Client: This site on an archaeal adenosylmethionine decarboxylase is mostly β-strand, with greasy and aromatic side chains set among charges and exposed backbone groups. How does a helical minibinder cover the oily parts while satisfying the polar ones?

The target sequence is MNIKYLYAKLNGCRPDKLADEKVLVRLLDDISSEINVHVVKRMSHYYGPGVSVVFLLAESHISVHTWPELGFADFEIVSCTGNSDVNKGLEMAAKALGATKVDKQISEYKQNVPVINIRKRRESKI

The 63-residue starting binder is SSSNLEFIKFMSPATLDRKETLFNKLKEEIENDDDDDDPEVERAFEIAMSTFERMKKLHKELS

Here is the predicted structure of the unmutated complex.
């Protein structure tokens, strides 16, 4: 399958936004709606003060990982369909978090996805 | 080496650790929630985890 991978470093962000788990979850919901991707699962974790959020999408994922003490966020949009507006998603993230510097990388590549039975992870090893 | 994925070398070990922690939590939640196991969720996780494993491998090779 073809993968489009947006990776961005967001610097100069507002620490209060970066530390707010609910703000970050809402941001990823808003991005998902705007770029028309289907969210199938949401997961977040509060480290204190940093937060991590991952949305599993039908064909990819979106994530943000924050360090409020540094004003820094790591942001990703990964899409298998290739034409989601990842730049719009990044624009929304940078605006919502108040980033003053954005370092963006976009990559496209082919990847084979193995079938993984997540229900039977504890099997004997050879 | 691939120039398309060269940005991976700029990803800190702390960032990779956070990603791995969260994906492990996702895996555990999916494995433990038998009530609504949806093939769509499992497929989405397989794709996301496969992408992350590739990223970890390239990070090790480029760093």
């Amino acid at each position: 399958m073809n993968i489009k991978y947006l990776y961005a470093k967001l610097n100069g962000c507002r620490p209060d936004k970066l530390a707010d788990e609910k703000v970050l979850v809402r941001l990823l919901d808003d991005i998902s709606s705007e770029i028309n991707v289907h969210v199938v699962k949401r997961m977040s974790h509060y480290y204190g003060p940093g937060v991590s959020v991952v949305f599993l999408l039908a064909e990819s994922h979106i994530s943000v990982h924050t360090w409020p003490e540094l004003g820094f966020a790591d942001f990703e949009i990964v899409s298998c369909t290739g034409n989601s507006d990842v730049n719009k998603g990044l624009e929304m993230a940078a605006k919502a978090l108040g980033a003053t510097k954005v370092d963006k990388q976009i990559s496209e590549y082919k990847q084979n996805v193995p079938v993984i039975n997540i229900r039977k992870r504890r099997e004997s090893k050879i | 080496s691939s120039s398309n994925l060269e940005f991976i070398k700029f990803m800190s070990p702390a960032t990779l650790d956070r990603k791995e922690t969260l994906f492990n939590k996702l895996k555990e939640e999916i494995e433990n929630d038998d009530d609504d196991d949806d093939p769509e969720v499992e497929r989405a996780f397989e794709i996301a985890m496969s992408t992350f494993e590739r990223m970890k491998k390239l990070h090790k090779e480029l760093s």

Consultant: We can take it one step at a time. All structures here are computed, and every change in binding is a prediction rather than a measurement.

Client: The first step makes Phe7Leu and Leu26Phe in the binder.

Consultant: Predicted binding is about the same. In helix 1, Leu7 gives up target Tyr5 and Ser107 but reaches Lys9, Asp103 and Lys104. In helix 2, Phe26 adds target Lys41 and Arg42. The start remains the running best.

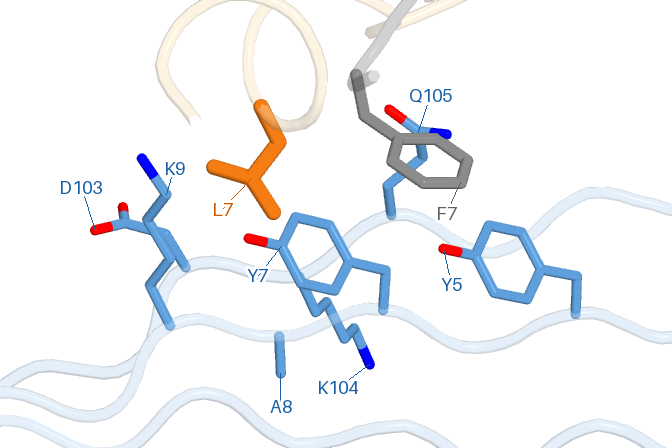
Phe7Leu near target Tyr5, Tyr7 and Gln105, with the old side chain gray, the new one orange and target residues blue. Each close-up shows one of several predicted models, with close polar atoms joined by dashes; the description keeps to bonds found in a majority of the models.

Client: What about Glu40Gln and Glu46Met, in helix 3?

Consultant: Binding is predicted to hold level, so neither is kept. Gln40 rests against target Val40 as glutamate does. Met46 still touches target Ile116 but cannot make glutamate's hydrogen bond to its backbone.

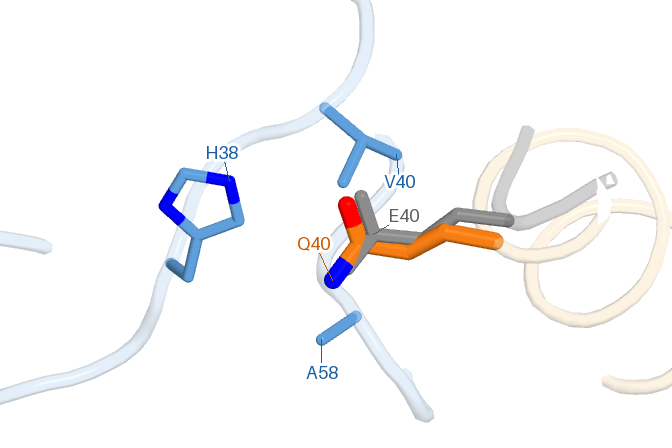
Glu40Gln with target His38, Val40 and Ala58.

Client: And Leu5Met, Lys19Gln and Glu40Asp?

Consultant: No real change is predicted, although the binder shifts. Gln19 trades a salt bridge with target Glu76 for hydrogen bonds to Ser63, His65 and Glu76. Met5 and Asp40 lose hold of target Tyr109 and Val40, respectively. The start stays.

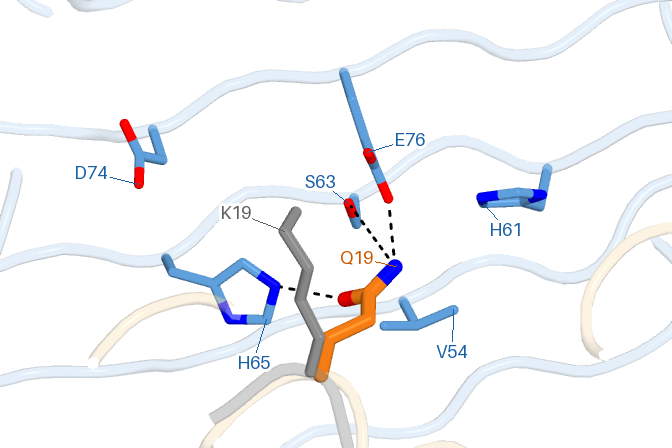
Lys19Gln among target Ser63, His65 and Glu76.

Client: Next come Phe7Met and Phe10Met.

Consultant: The pair is predicted to strengthen binding. Met7 keeps the ring's contacts with target Tyr5, Tyr7, Gln105 and Ser107, and adds Ile106. Met10 retains a backbone hydrogen bond to target Lys9 and now lies against Tyr7, Lys9, Asp103 and Lys104. Flexible chains may follow these strands better than rigid rings. Both enter the running best.

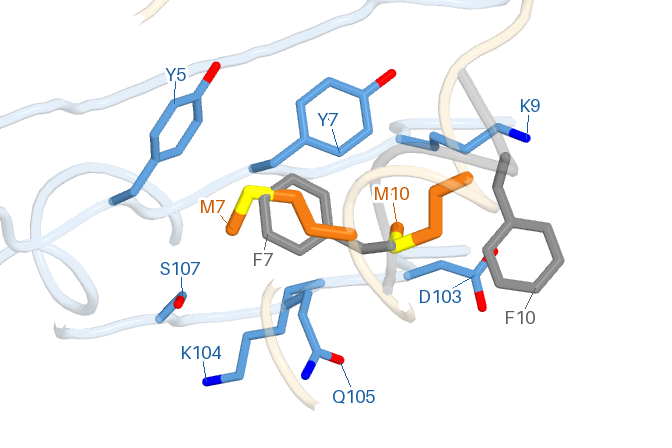
Phe7Met and Phe10Met beside target Tyr5, Tyr7, Lys9 and Gln105.

Client: What do Ala44Ser and Ala48Thr do?

Consultant: They are predicted to strengthen binding, and both are carried forward. In helix 3, Ala44 only grazes the target, whereas Ser44 hydrogen-bonds to the backbone of target Leu57 and Ser60. Thr48 keeps target His61, adds Leu56 and also bonds to the Ser60 backbone. Small hydroxyl side chains seem to satisfy this loop's exposed backbone without crowding it.

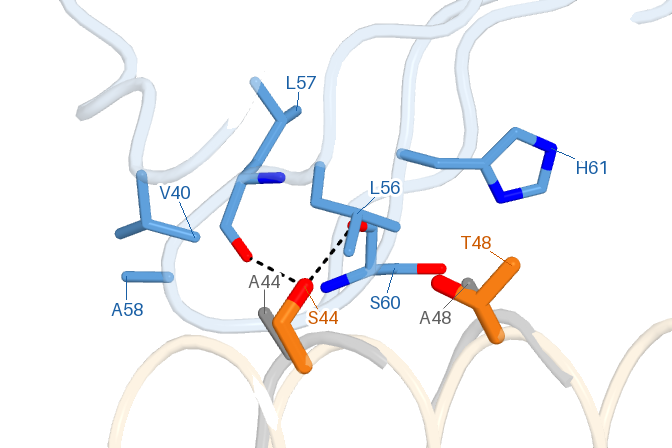
Ala44Ser and Ala48Thr by target Leu56, Leu57, Ser60 and His61.

Client: Then Phe23Tyr with Thr48Ile?

Consultant: This is predicted to weaken binding, so it is dropped. Ile48 still meets target Leu56 and His61, but has no hydroxyl for the Ser60 backbone. Tyr23 exchanges contact with target His61 for a hydrogen bond to Glu76. The missing hydroxyl is a plausible cause, though either substitution could contribute.

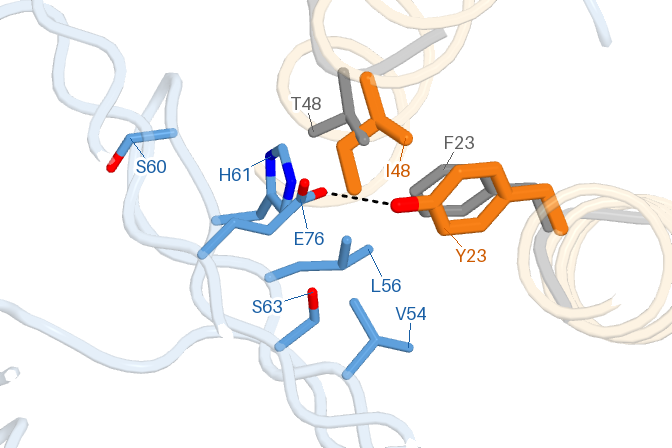
Thr48Ile and Phe23Tyr with target Leu56, Ser60, His61 and Glu76.

Client: How do Lys19Met and Asp33Asn fare?

Consultant: Predicted binding hardly moves. Met19 loses the salt bridges to target Asp74 and Glu76 but lies against His65 and Glu76, while the backbone of loop residue Asn33 bonds to target Arg119. The running best keeps its lysine and aspartate.

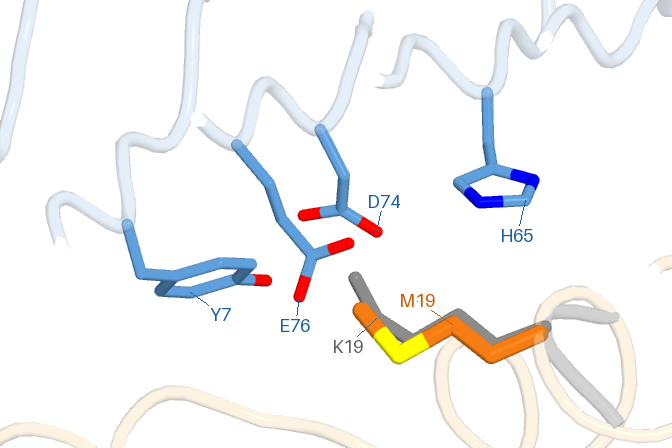
Lys19Met near target His65, Asp74 and Glu76.

Client: And Ser3Ala with Ile30Met?

Consultant: The prediction is essentially unchanged, and neither is adopted. Ala3 settles against target Ser107, which serine only brushes. Met30 loosens the contact with target Lys41 and loses a backbone hydrogen bond to Arg119.

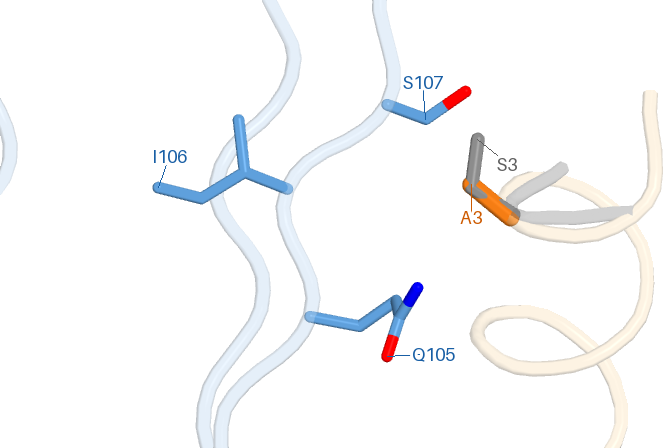
Ser3Ala beside target Gln105, Ile106 and Ser107.

Client: The next step combines Asn4Leu, Leu5Ile and Thr15Gly.

Consultant: Together they are predicted to strengthen binding, and all join the running best. Asn4 offers a side-chain hydrogen bond to target Ser107; Leu4 bonds through its backbone instead and covers Ser107 and Tyr109, which may help by burying nonpolar surface. Position 5 has no lasting contact either way. Gly15 largely gives up threonine's contacts with target Trp67, Phe72 and Asp74, so the contacts show no benefit there.

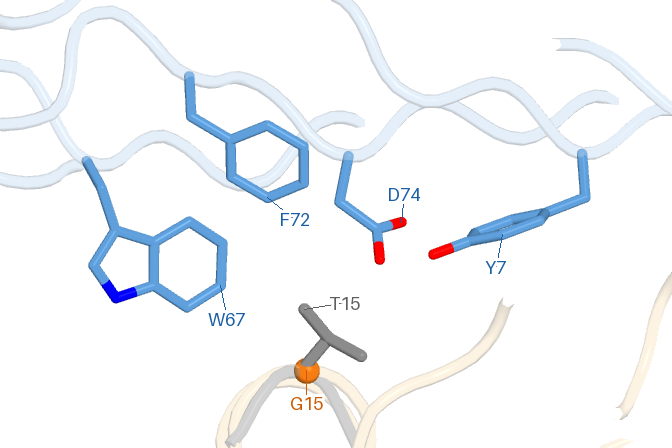
Thr15Gly with target Trp67, Phe72 and Asp74.

Client: What about Lys19Met now, paired with Lys27Arg?

Consultant: Here the substitutions are predicted to weaken binding, and are discarded. Met19 again forfeits the salt bridges to target Asp74 and Glu76. Arg27 brings its positive charge near target Arg121, where lysine has no steady contact. Since Met19 is tolerated in the earlier pairing, repulsion is a reasonable suspect, though the surrounding binder also differs.

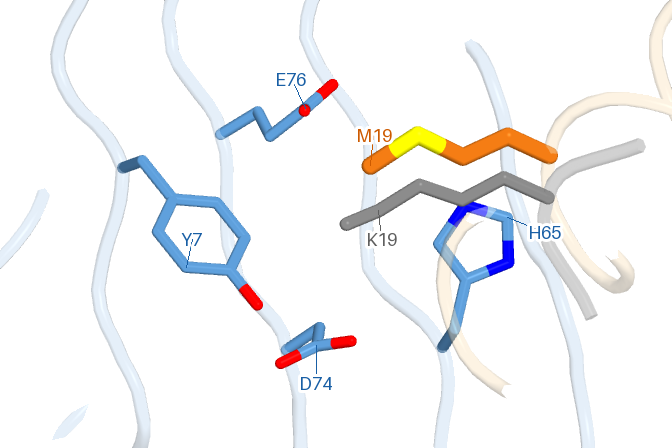
Lys19Met with target Tyr7, His65, Asp74 and Glu76.

Client: Suppose we make Leu4Asn, Met7Phe and Met10Phe.

Consultant: Restoring those starting residues is predicted to weaken binding, so the running best stands. Asn4 loses target Tyr109 and the backbone bond to Ser107. The rings keep the methionines' partners and even add target Ile106 and Gln105, so touching more residues need not mean a better fit.

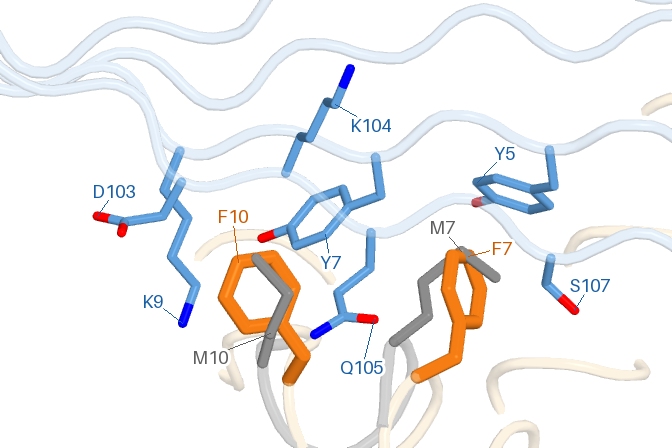
Met7Phe and Met10Phe near target Tyr5, Tyr7, Lys9 and Gln105.

Client: And Ser3Met, Ser44Met and Thr51His?

Consultant: They are predicted to weaken binding sharply, and none is kept. Met44 touches target Val40, Leu56 and Ala58 but loses the hydrogen bonds to the Leu57 and Ser60 backbone. Met3 loses its bond to target Ser107. His51 still bonds to target Gln111 but leaves Tyr5 for Ile3. Replacing small hydroxyl side chains with bulky ones probably costs both polar pairing and fit.

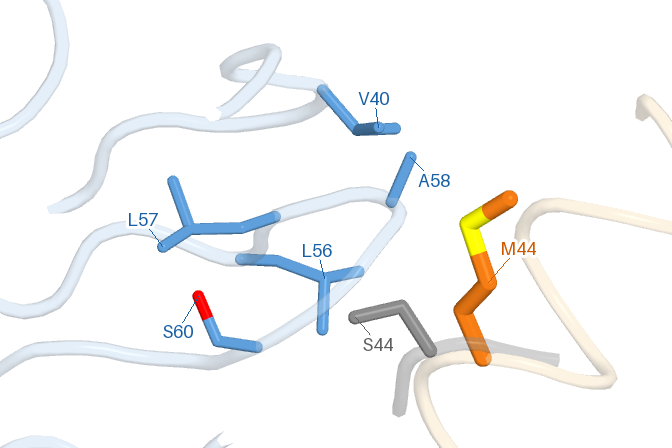
Ser44Met among target Val40, Leu56, Leu57, Ala58 and Ser60.

Client: What follows from Met10Trp and Leu22Ala?

Consultant: The pair is predicted to weaken binding and is set aside. Trp10 keeps methionine's partners and adds target Gln105. In helix 2, Leu22 covers target Ser52, Val54 and His65, which alanine scarcely reaches. That may leave a gap, although the large ring could share the blame.

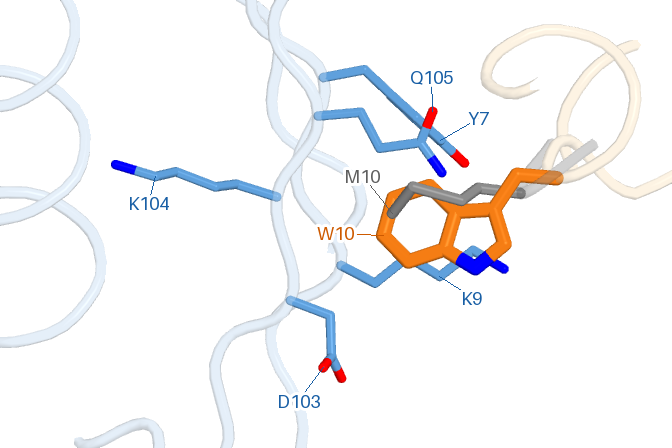
Met10Trp beside target Tyr7, Lys9, Asp103 and Gln105.

Client: Now Leu4Met, Leu22Gln and Glu46Lys.

Consultant: Binding comes out about level in the prediction. Gln22 leaves target Val54 but keeps Ser52 and His65 and hydrogen-bonds to Tyr47. Met4 retains target Tyr109 while losing Ser107, and position 46 does little with either charge. The running best is unchanged.

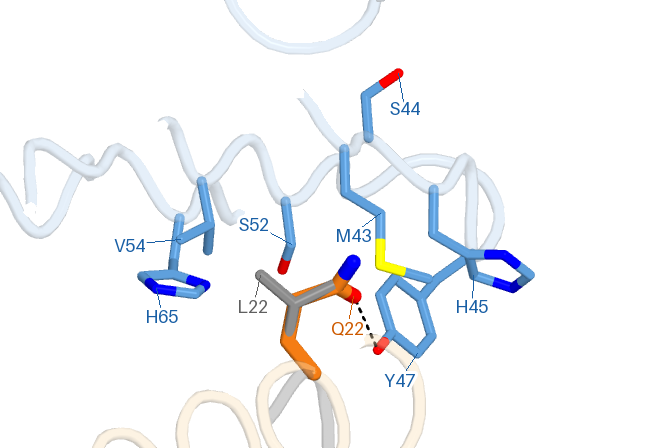
Leu22Gln with target Tyr47, Ser52, Val54 and His65.

Client: And Leu22Ile with Lys25Leu?

Consultant: Neither gain nor loss is predicted, so these are not retained. Ile22 keeps target Ser52 and Val54, trading His65 for Met43, Ser44 and Val53. Leu25 holds target His45 but loses Met43. Position 22 appears to accept several medium-sized chains.

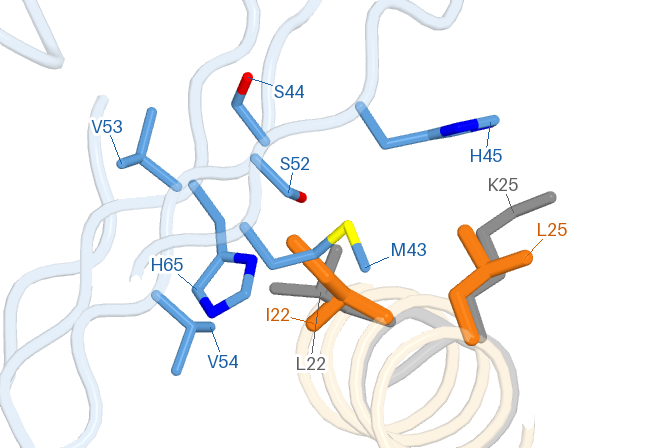
Leu22Ile and Lys25Leu near target Met43, His45, Ser52 and Val54.

Client: What of Asp36Glu and Arg54Lys?

Consultant: Predicted binding stays much as it is. Glu36, in a loop, loses the salt bridge to target Lys41. Lys54 still leans on target Tyr109 but loses arginine's bond to the Lys110 backbone. Neither link seems essential, and the running best stays.

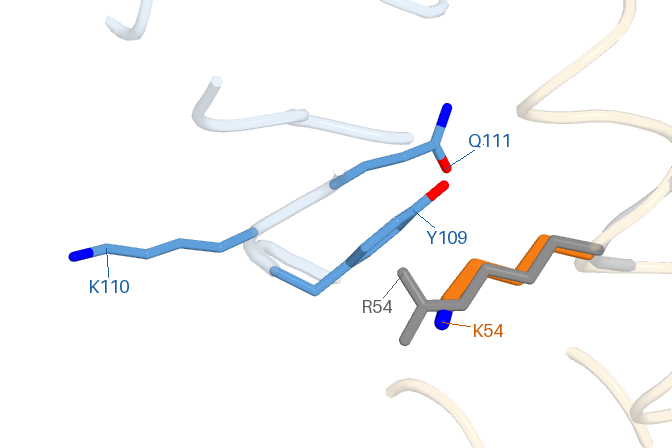
Arg54Lys beside target Tyr109, Lys110 and Gln111.

Client: Take Met10Phe, Arg18Tyr and Phe23Met together.

Consultant: They are predicted to weaken binding greatly, and are rejected. Tyr18 keeps arginine's contacts with target Tyr47, His65 and Trp67 but loses its bond to the Thr66 backbone, along with a positive charge suited to aromatic neighbors. Phe10 swaps target Lys104 for Gln105, and Met23 loses an already faint contact. Arginine's removal may matter, but it is not isolated.

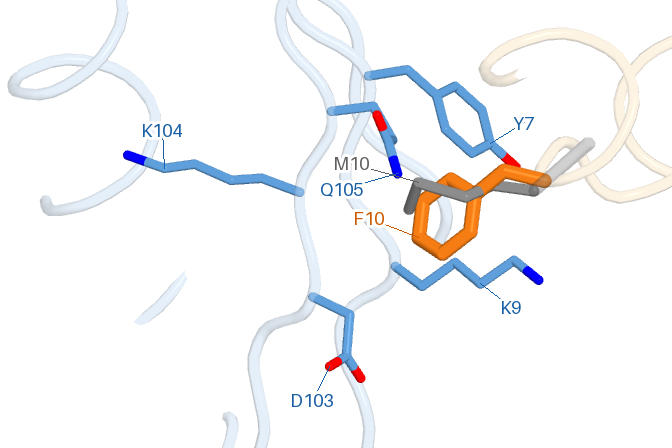
Met10Phe with target Tyr7, Lys9, Lys104 and Gln105.

Client: How about Leu4Phe, Met7Val and Glu40Gln?

Consultant: This set is predicted to weaken binding by a wide margin, and is dropped. The short, branched Val7 no longer reaches target Ser107, while Phe4 gives up packing against Ser107 and adds Tyr5. Gln40 still touches target Val40 and is tolerated earlier, which points toward helix 1.

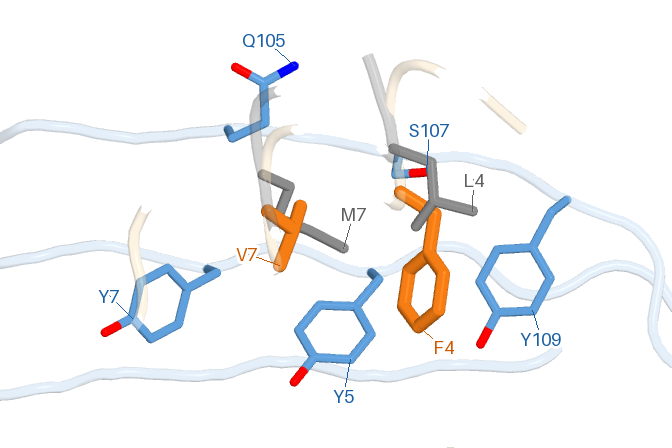
Met7Val and Leu4Phe near target Tyr5, Tyr7, Ser107 and Tyr109.

Client: And Val41Ile with Glu53Gln?

Consultant: No appreciable change is predicted, so neither is kept. Ile41 meets target Val40 and Lys41 just as valine does, and position 53 stays clear of the target. Salt bridges appear from binder Asp37 and Glu42 to target Arg119, without evident benefit.

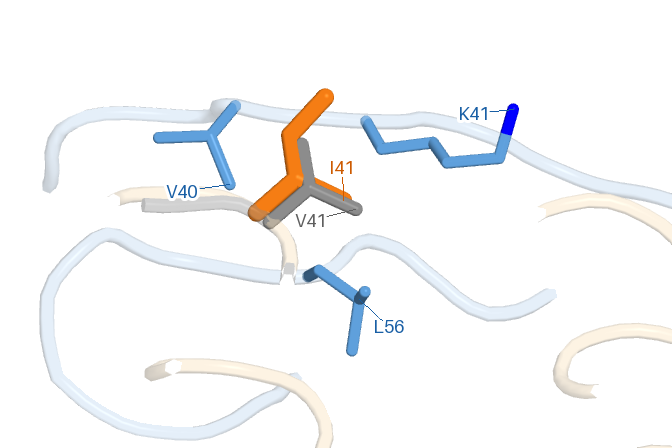
Val41Ile with target Val40, Lys41 and Leu56.

Client: Which design is best overall?

Consultant: The one carrying Asn4Leu, Leu5Ile, Phe7Met, Phe10Met, Thr15Gly, Ala44Ser and Ala48Thr. Together these are predicted to strengthen binding greatly over the start, with a confidently modelled interface.

Its sequence is SSSLIEMIKMMSPAGLDRKETLFNKLKEEIENDDDDDDPEVERSFEITMSTFERMKKLHKELS

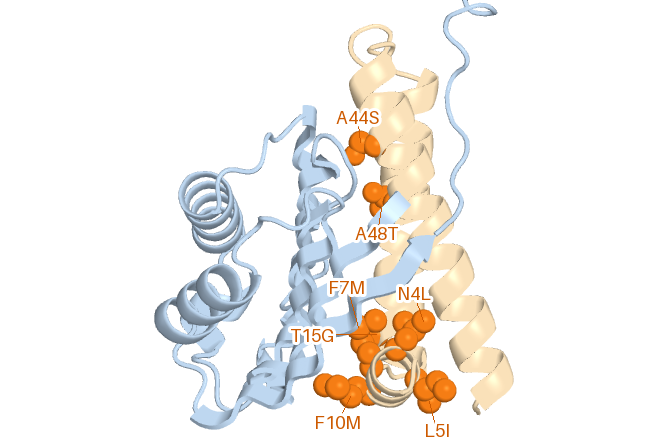
The final complex, with the target pale blue, the binder pale orange and side chains that differ from the start as orange spheres.

Client: So what does this target want from a binder?

Consultant: The predictions favor flexible nonpolar chains on helix 1: leucine or methionine at binder position 4 against target Tyr109, and methionines at 7 and 10 across target Tyr5, Tyr7 and Lys9. On helix 2, they favor Arg18 among the target's aromatic rings and a medium-sized chain at 22, near target Ser52. On helix 3, they favor small hydroxyl side chains at 44 and 48, bonding to the target backbone at Leu57 and Ser60, with threonine at 51 near target Gln111.

They argue against rings at binder positions 4 and 10, valine at 7, alanine at 22, bulk in place of the helix 3 hydroxyls, and arginine at 27 near target Arg121, although each warning rests on combined substitutions. Rearranging salt bridges around the rim brings little predicted gain.